Designing a minibinder against CutA

The target is the divalent-cation tolerance protein CutA from Rhodopila globiformis.

Target sequence: MKGSVSMETAMAMTTVAGRERAEALAEQLIVAELAACVQTAEVSSVYRWQGEVQKEREFLLLIKGRSDLFPRLRTFILDRHDYELPELIKLGIVDGNPRYLQWLLGA

Starting binder: DPARVRLLLRSSEEDRILMRQIKQIAEAAEDPAFKAEVRRAHREFSEANARLVLNPSATAAEFEALFERMRRSIVEFRERLAQ

Predicted complex (target, then binder):
Amino acid sequence: MKGSVSMETAMAMTTVAGRERAEALAEQLIVAELAACVQTAEVSSVYRWQGEVQKEREFLLLIKGRSDLFPRLRTFILDRHDYELPELIKLGIVDGNPRYLQWLLGA
Amino acid sequence: DPARVRLLLRSSEEDRILMRQIKQIAEAAEDPAFKAEVRRAHREFSEANARLVLNPSATAAEFEALFERMRRSIVEFRERLAQ
Repeated sequence: MKGSVSMETAMAMTTVAGRERAEALAEQLIVAELAACVQTAEVSSVYRWQGEVQKEREFLLLIKGRSDLFPRLRTFILDRHDYELPELIKLGIVDGNPRYLQWLLGA
Repeated sequence: DPARVRLLLRSSEEDRILMRQIKQIAEAAEDPAFKAEVRRAHREFSEANARLVLNPSATAAEFEALFERMRRSIVEFRERLAQ
């Protein structure tokens, strides 16, 4: 499949503070059919907040699936997220292994 | 296991409903100590839910027991918010 399949797929990114919460959220997203695949990784976050540099250890979720599910995915994640300002962004997938992209759409 | 999938779907929806209510109480709270207390409870319930989700042997009764604890906290927090 060419560009049309990639235009229909997306990756969302969010972070949570705990490993267990990241793993549970990943399972919940799969069970709810809001994602085809979720990967988690521990990351170090560095950012400026209220004039001060902050350093945090967090768990990143890479959430891959259908682009048209993002509004439901957003609500699902934001309702469960404990941060005041949760990171949640969507990235369109512009190209990739066509068999993998097709799997993301039908998984 | 279809039974586990059904349990997780039902539990996820109830968790969403209750966690949203706790989050709304924290957002409405003006007293910083009370707001921090509500946020701490939100985090603790989120962690408790995660442990049940990750436990393949977790039962419907265990999820319901957690949800009852959350409901009681919501009632108490709302009463304190109104004062």

Every structure and binding outcome here is predicted from a computed model of the interface, not measured.

Is R16→W predicted to be favourable or unfavourable for binding? Unfavourable. In the parent, the best design so far, R16 on the binder's first helix lies against target D79 and R80, forming a salt bridge with D79 despite the nearby positive charge of R80. Tryptophan cannot make that bridge, but the variant's placement is too uncertain to read its contacts.

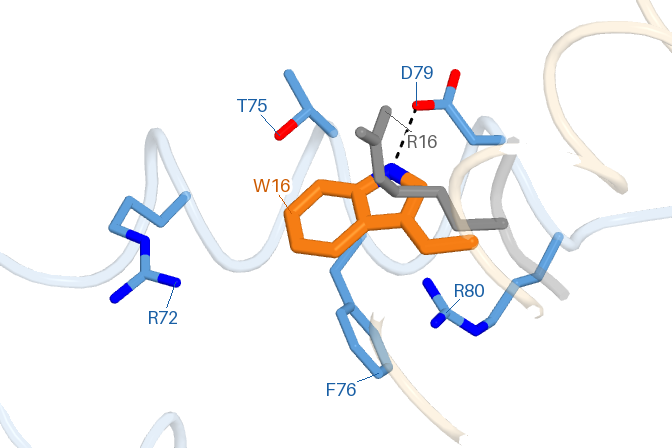
R16→W near target F76, D79 and R80, with the old side chain gray, the new one orange and target residues blue. Dashes in these pictures mark polar contacts in a single prediction; some don't hold up in repeat predictions, and the text doesn't count them.

Is the R16→M variant expected to hold onto the target as well as before? No, less well. Methionine still rests against target D79 and R80 and also reaches F76, but that nonpolar contact apparently does not repay the lost salt bridge.

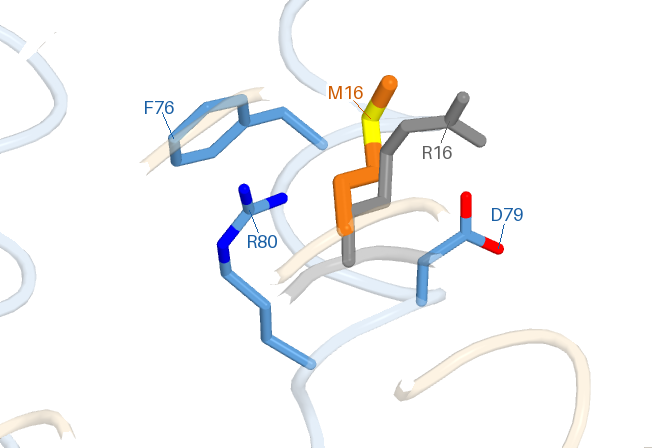
R16→M with target F76, D79 and R80.

Does R16→S + R20→E raise predicted binding? It lowers it. Both binder arginines pair with target D79 in the parent. Removing them and putting an acid near that aspartate is plausibly costly, though the model cannot place this variant reliably or separate the two effects.

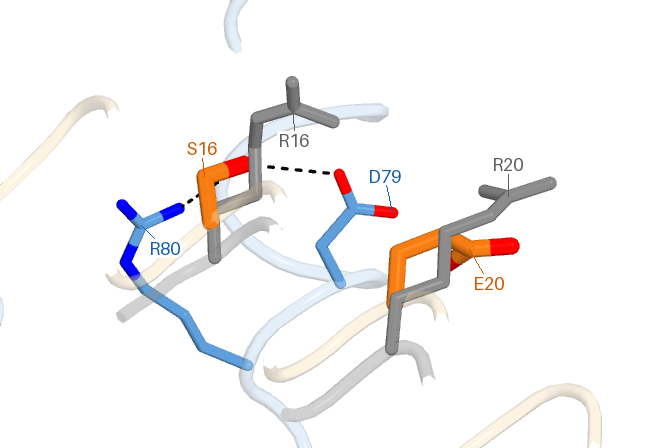
R16→S + R20→E with target D79 and R80.

Briefly, what does R43→A do to modelled binding? Essentially nothing. On the binder's second helix, arginine and alanine alike only graze target R21 and D82, so there seems little to lose. Binder H42 gains a hydrogen bond to D82 without evident benefit, and the parent stays.

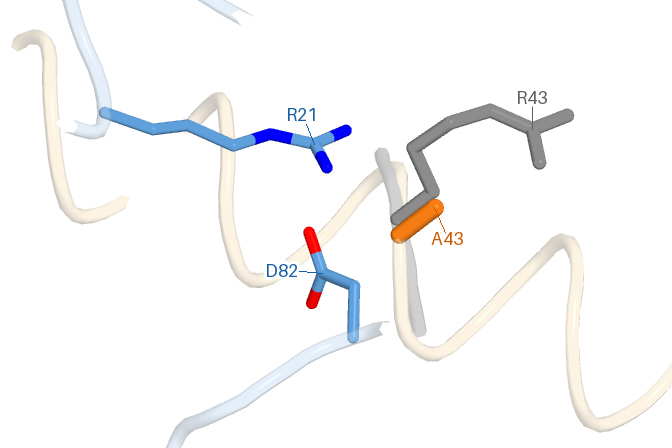
R43→A with target R21 and D82.

Is predicted binding stronger or weaker with S12→M + R16→G? Stronger, and this becomes the parent. Methionine gives up one of serine's hydrogen bonds to target R80, keeps the backbone one, and spreads across Q28, V31, A32 and F76. G16 hardly reaches D79 or R80. Elsewhere, binder H42 and S46 gain contact with target R80 and R21 respectively, while binder L9 loses A32 and R39 loses its salt bridge to E84. Covering a largely nonpolar patch is a plausible source of the gain, but neither mutation is tested alone.

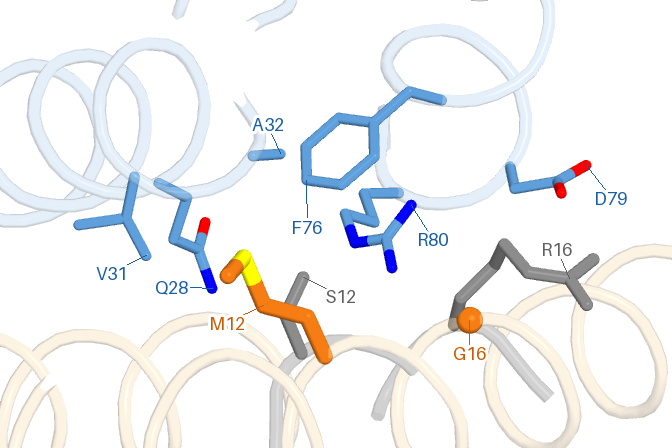
S12→M + R16→G with target Q28, V31, A32, F76, D79 and R80.

Is D15→E favourable or unfavourable in the prediction? Favourable, and it is carried forward. Aspartate already forms a salt bridge with target R80. Glutamate keeps it, lies along that arginine and adds a hydrogen bond to target Q28. The extra carbon seems to let one acid serve two partners, outweighing the loss of binder S46's contact with R21 and N49's hydrogen bond to Q28.

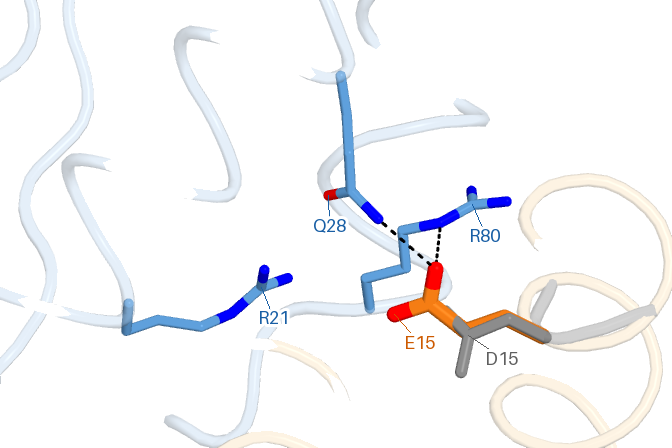
D15→E with target R21, Q28 and R80.

Should the S46→R variant hold on as well as the parent? No, it is predicted to hold less well. Serine only brushes target R21 and R80. Arginine gains a salt bridge with target D82 but brings its positive charge close to R21, and that repulsion, or simply its bulk, may cost more than the bridge returns.

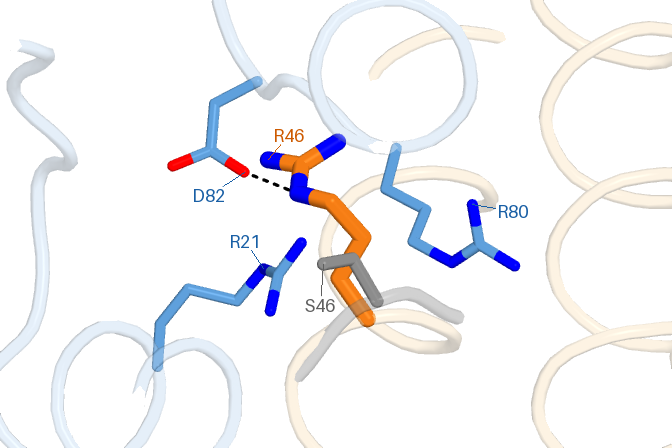
S46→R with target R21, R80 and D82.

Does G16→Y + K23→W raise computed binding? No, it lowers it sharply. Tyrosine settles against target D79 and R80, while tryptophan trades lysine's hydrogen bond to the target L78 backbone for contact with H81 and D82. Binder M12 loses V31, and binder E15 and M19 no longer lie against R80. The rings may displace the first helix, though their shares are unknown.

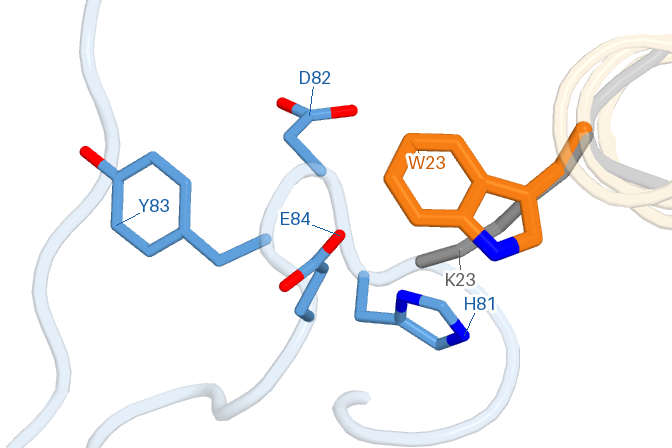
K23→W with target H81, D82, Y83 and E84, the old binder laid onto the new pose.

And S46→G, what is its predicted effect on binding? It improves it, giving a new parent. Serine skims target R21 and R80, and glycine skims only R21. Binder H42 gains a hydrogen bond to the target D79 backbone, while binder M19 loses contact with R80. Removing the side chain may let the second helix settle better, which would also fit arginine's poor showing here.

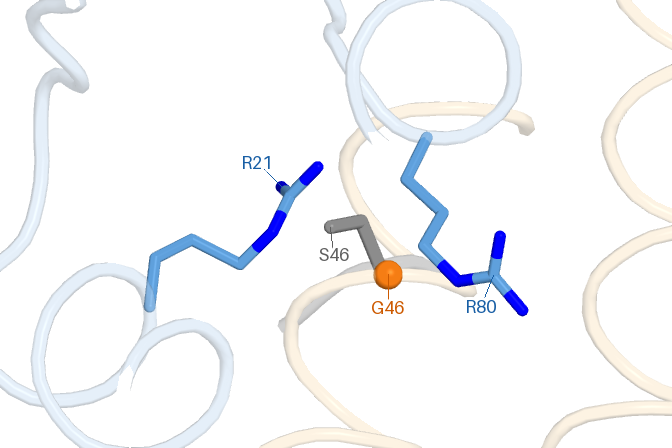
S46→G with target R21 and R80.

Stronger or weaker: what is predicted for A50→R? Much weaker. Alanine on the second helix sits against target R21. Arginine also reaches target A24, but it sets one positive charge beside another, probably in a space better suited to a methyl group.

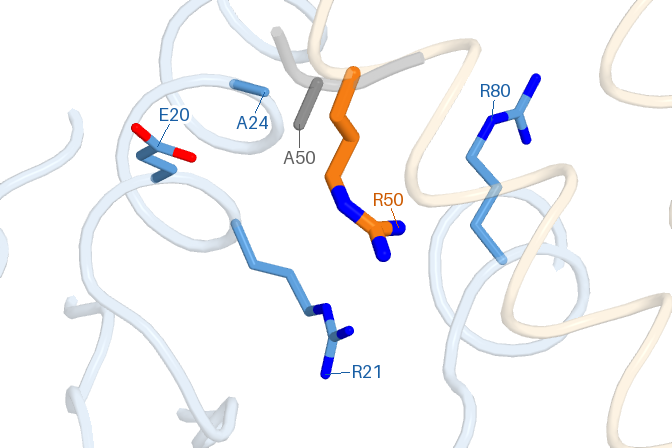
A50→R with target E20, R21, A24 and R80.

Is E15→D + R20→K expected to be favourable or unfavourable? Strongly unfavourable, although both charges are conserved. Aspartate keeps the salt bridge to target R80 but loses the close fit against it and the hydrogen bond to Q28. Lysine touches target D79 without arginine's salt bridge. Binder K23 gains a hydrogen bond to the target H81 backbone, apparently too little to compensate. The earlier gain from D15→E suggests that reversing it explains part of the drop.

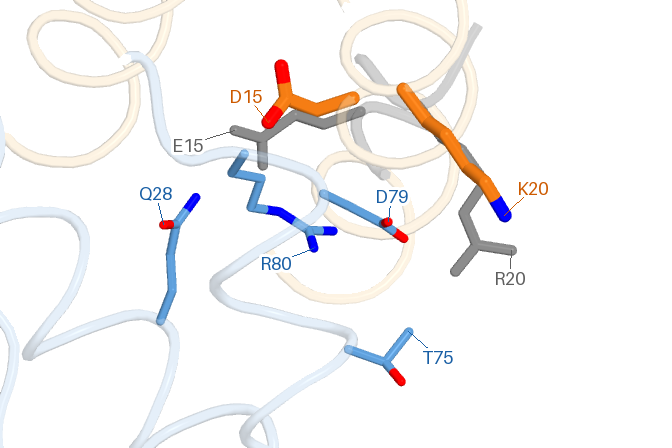
E15→D + R20→K with target Q28, T75, D79 and R80.

Does the H42→Y + A50→Q variant keep the parent's predicted hold? No, it holds far less well. Histidine bonds to the target D79 backbone and rests on R80, whereas tyrosine bonds to the backbones of D79, R80 and H81 and touches R80, H81 and D82. Glutamine adds target A24 to alanine's contact with R21, and binder K23 again bonds to the H81 backbone. These added contacts do not explain the decline. Crowding at position 50 is possible, but neither mutation is isolated.

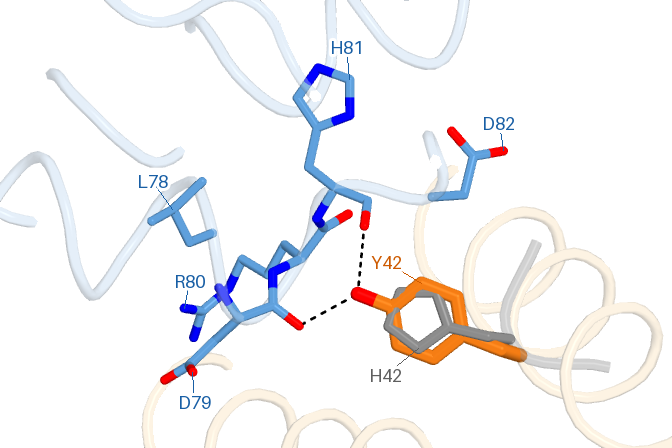
H42→Y with target L78, D79, R80, H81 and D82.

Does R20→Y + A50→L raise modelled binding? It lowers it greatly. The pair removes the charge that bridges to target D79 and enlarges the small residue facing target R21. Either could hurt, and the modelled arrangement is too doubtful to say what the new side chains touch.

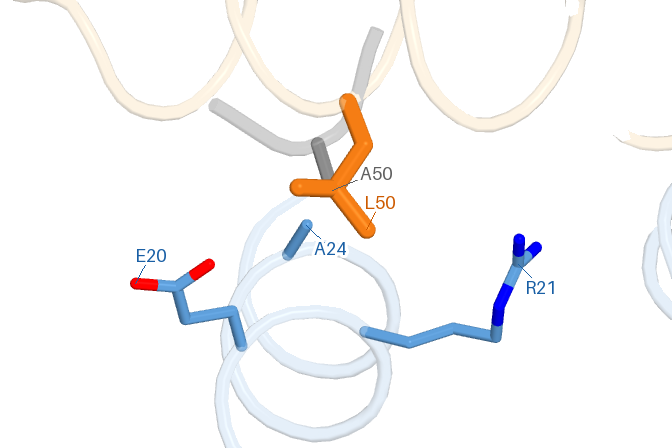
A50→L with target E20, R21 and A24.

In brief, how does K23→E + R51→E affect predicted binding? It impairs it severely. Lysine's hydrogen bond to the target L78 backbone goes, and glutamate finds no lasting partner. Position 51, formerly just grazing target E20, now puts a like charge near it. Binder H42 also loses both its bond to D79 and its contact with R80.

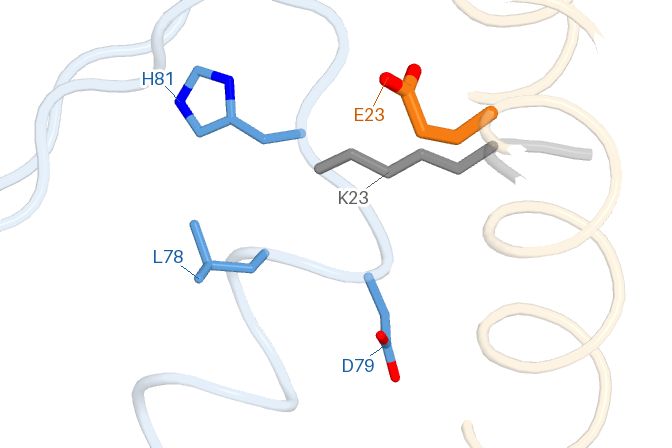
K23→E with target L78, D79 and H81.

With K23→E alone, is predicted binding stronger or weaker? Much weaker, so R51→E is not needed for a large loss. Glutamate merely brushes target H81, and binder H42 again loses its bond to the D79 backbone. Lysine can donate a hydrogen bond to the backbone carbonyl of target L78, while a charged glutamate cannot, which likely explains the damage.

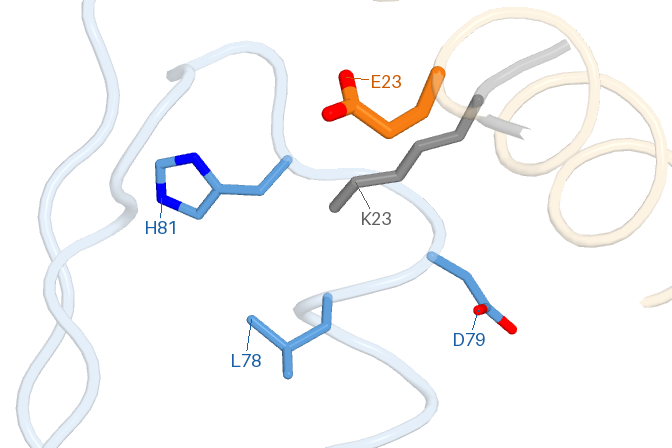
K23→E alone with target L78, D79 and H81.

Is E47→D favourable or unfavourable in the model? Neither; it looks neutral, and the parent stays. Glutamate scarcely meets target R21, while aspartate forms a salt bridge with it. The contacts do not show why that brings no gain, though water often competes well for such pairs.

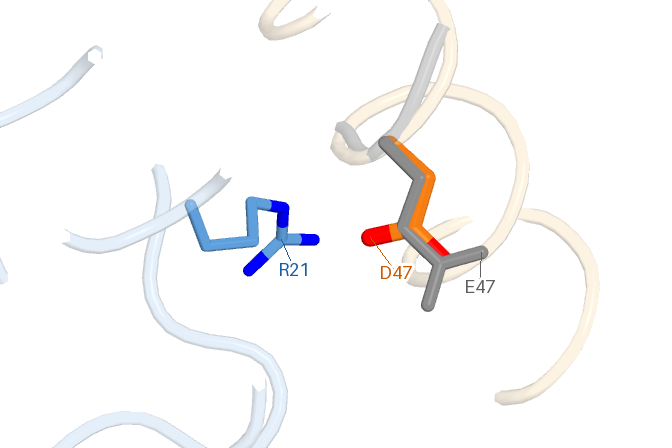
E47→D with target R21.

Is the G46→Q + E47→D variant predicted to hold on as well as before? No, less well. Glycine makes little contact, whereas glutamine presses against target R21 and D82 and bonds to the R80 backbone. Binder D47 now only skims R21, as glutamate did, and binder H42 loses its contacts with D79 and R80. Since E47→D is neutral alone, bulk at position 46 is the likelier cause.

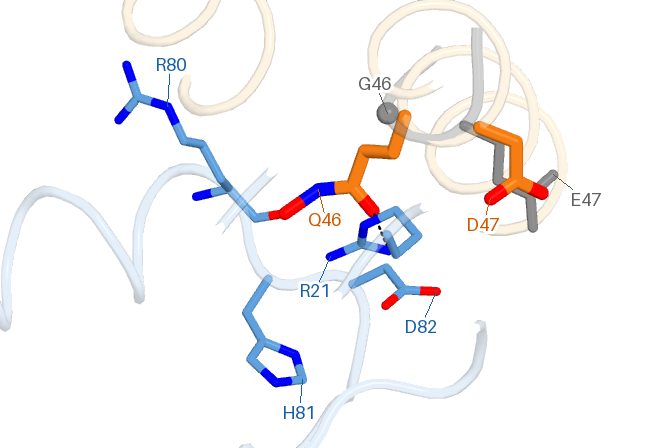
G46→Q + E47→D with target R21, R80, H81 and D82.

The best design overall carries S12→M + D15→E + R16→G + S46→G. It is predicted to bind far better than the starting binder, and its interface is modelled with confidence.

Final binder: DPARVRLLLRSMEEEGILMRQIKQIAEAAEDPAFKAEVRRAHREFGEANARLVLNPSATAAEFEALFERMRRSIVEFRERLAQ

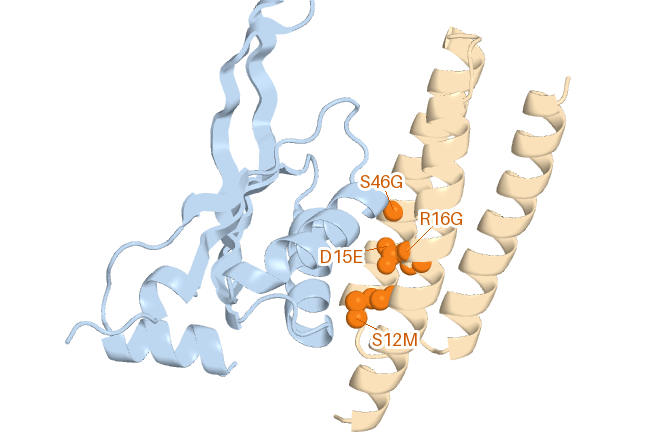
The final complex, with the target pale blue, the binder pale orange and side chains that differ from the start as orange spheres.

So what does this target want? The predictions favour nonpolar cover around target V31, supplied by binder L8, L9 and M12, with the methionine extending to A32 and F76, although it was only introduced together with G16. Binder V53 and L54, never varied, cover the area around target A24.

Around target L78 to R80, they favour polar side chains with the proper reach: glutamate at binder position 15 for R80 and Q28, arginine at 20 for D79, and lysine at 23 for the L78 backbone. Binder H42 bonds to the D79 backbone and R39 pairs with target E84, while positions 43 and 47 each tolerate the one change tried alone.

Facing target R21, the predictions favour small residues, glycine at binder position 46 and alanine at 50. They argue against bulk or positive charge at those two positions, an acid at 23, and large rings at 16 and 23 together, even when the new side chains make more contacts.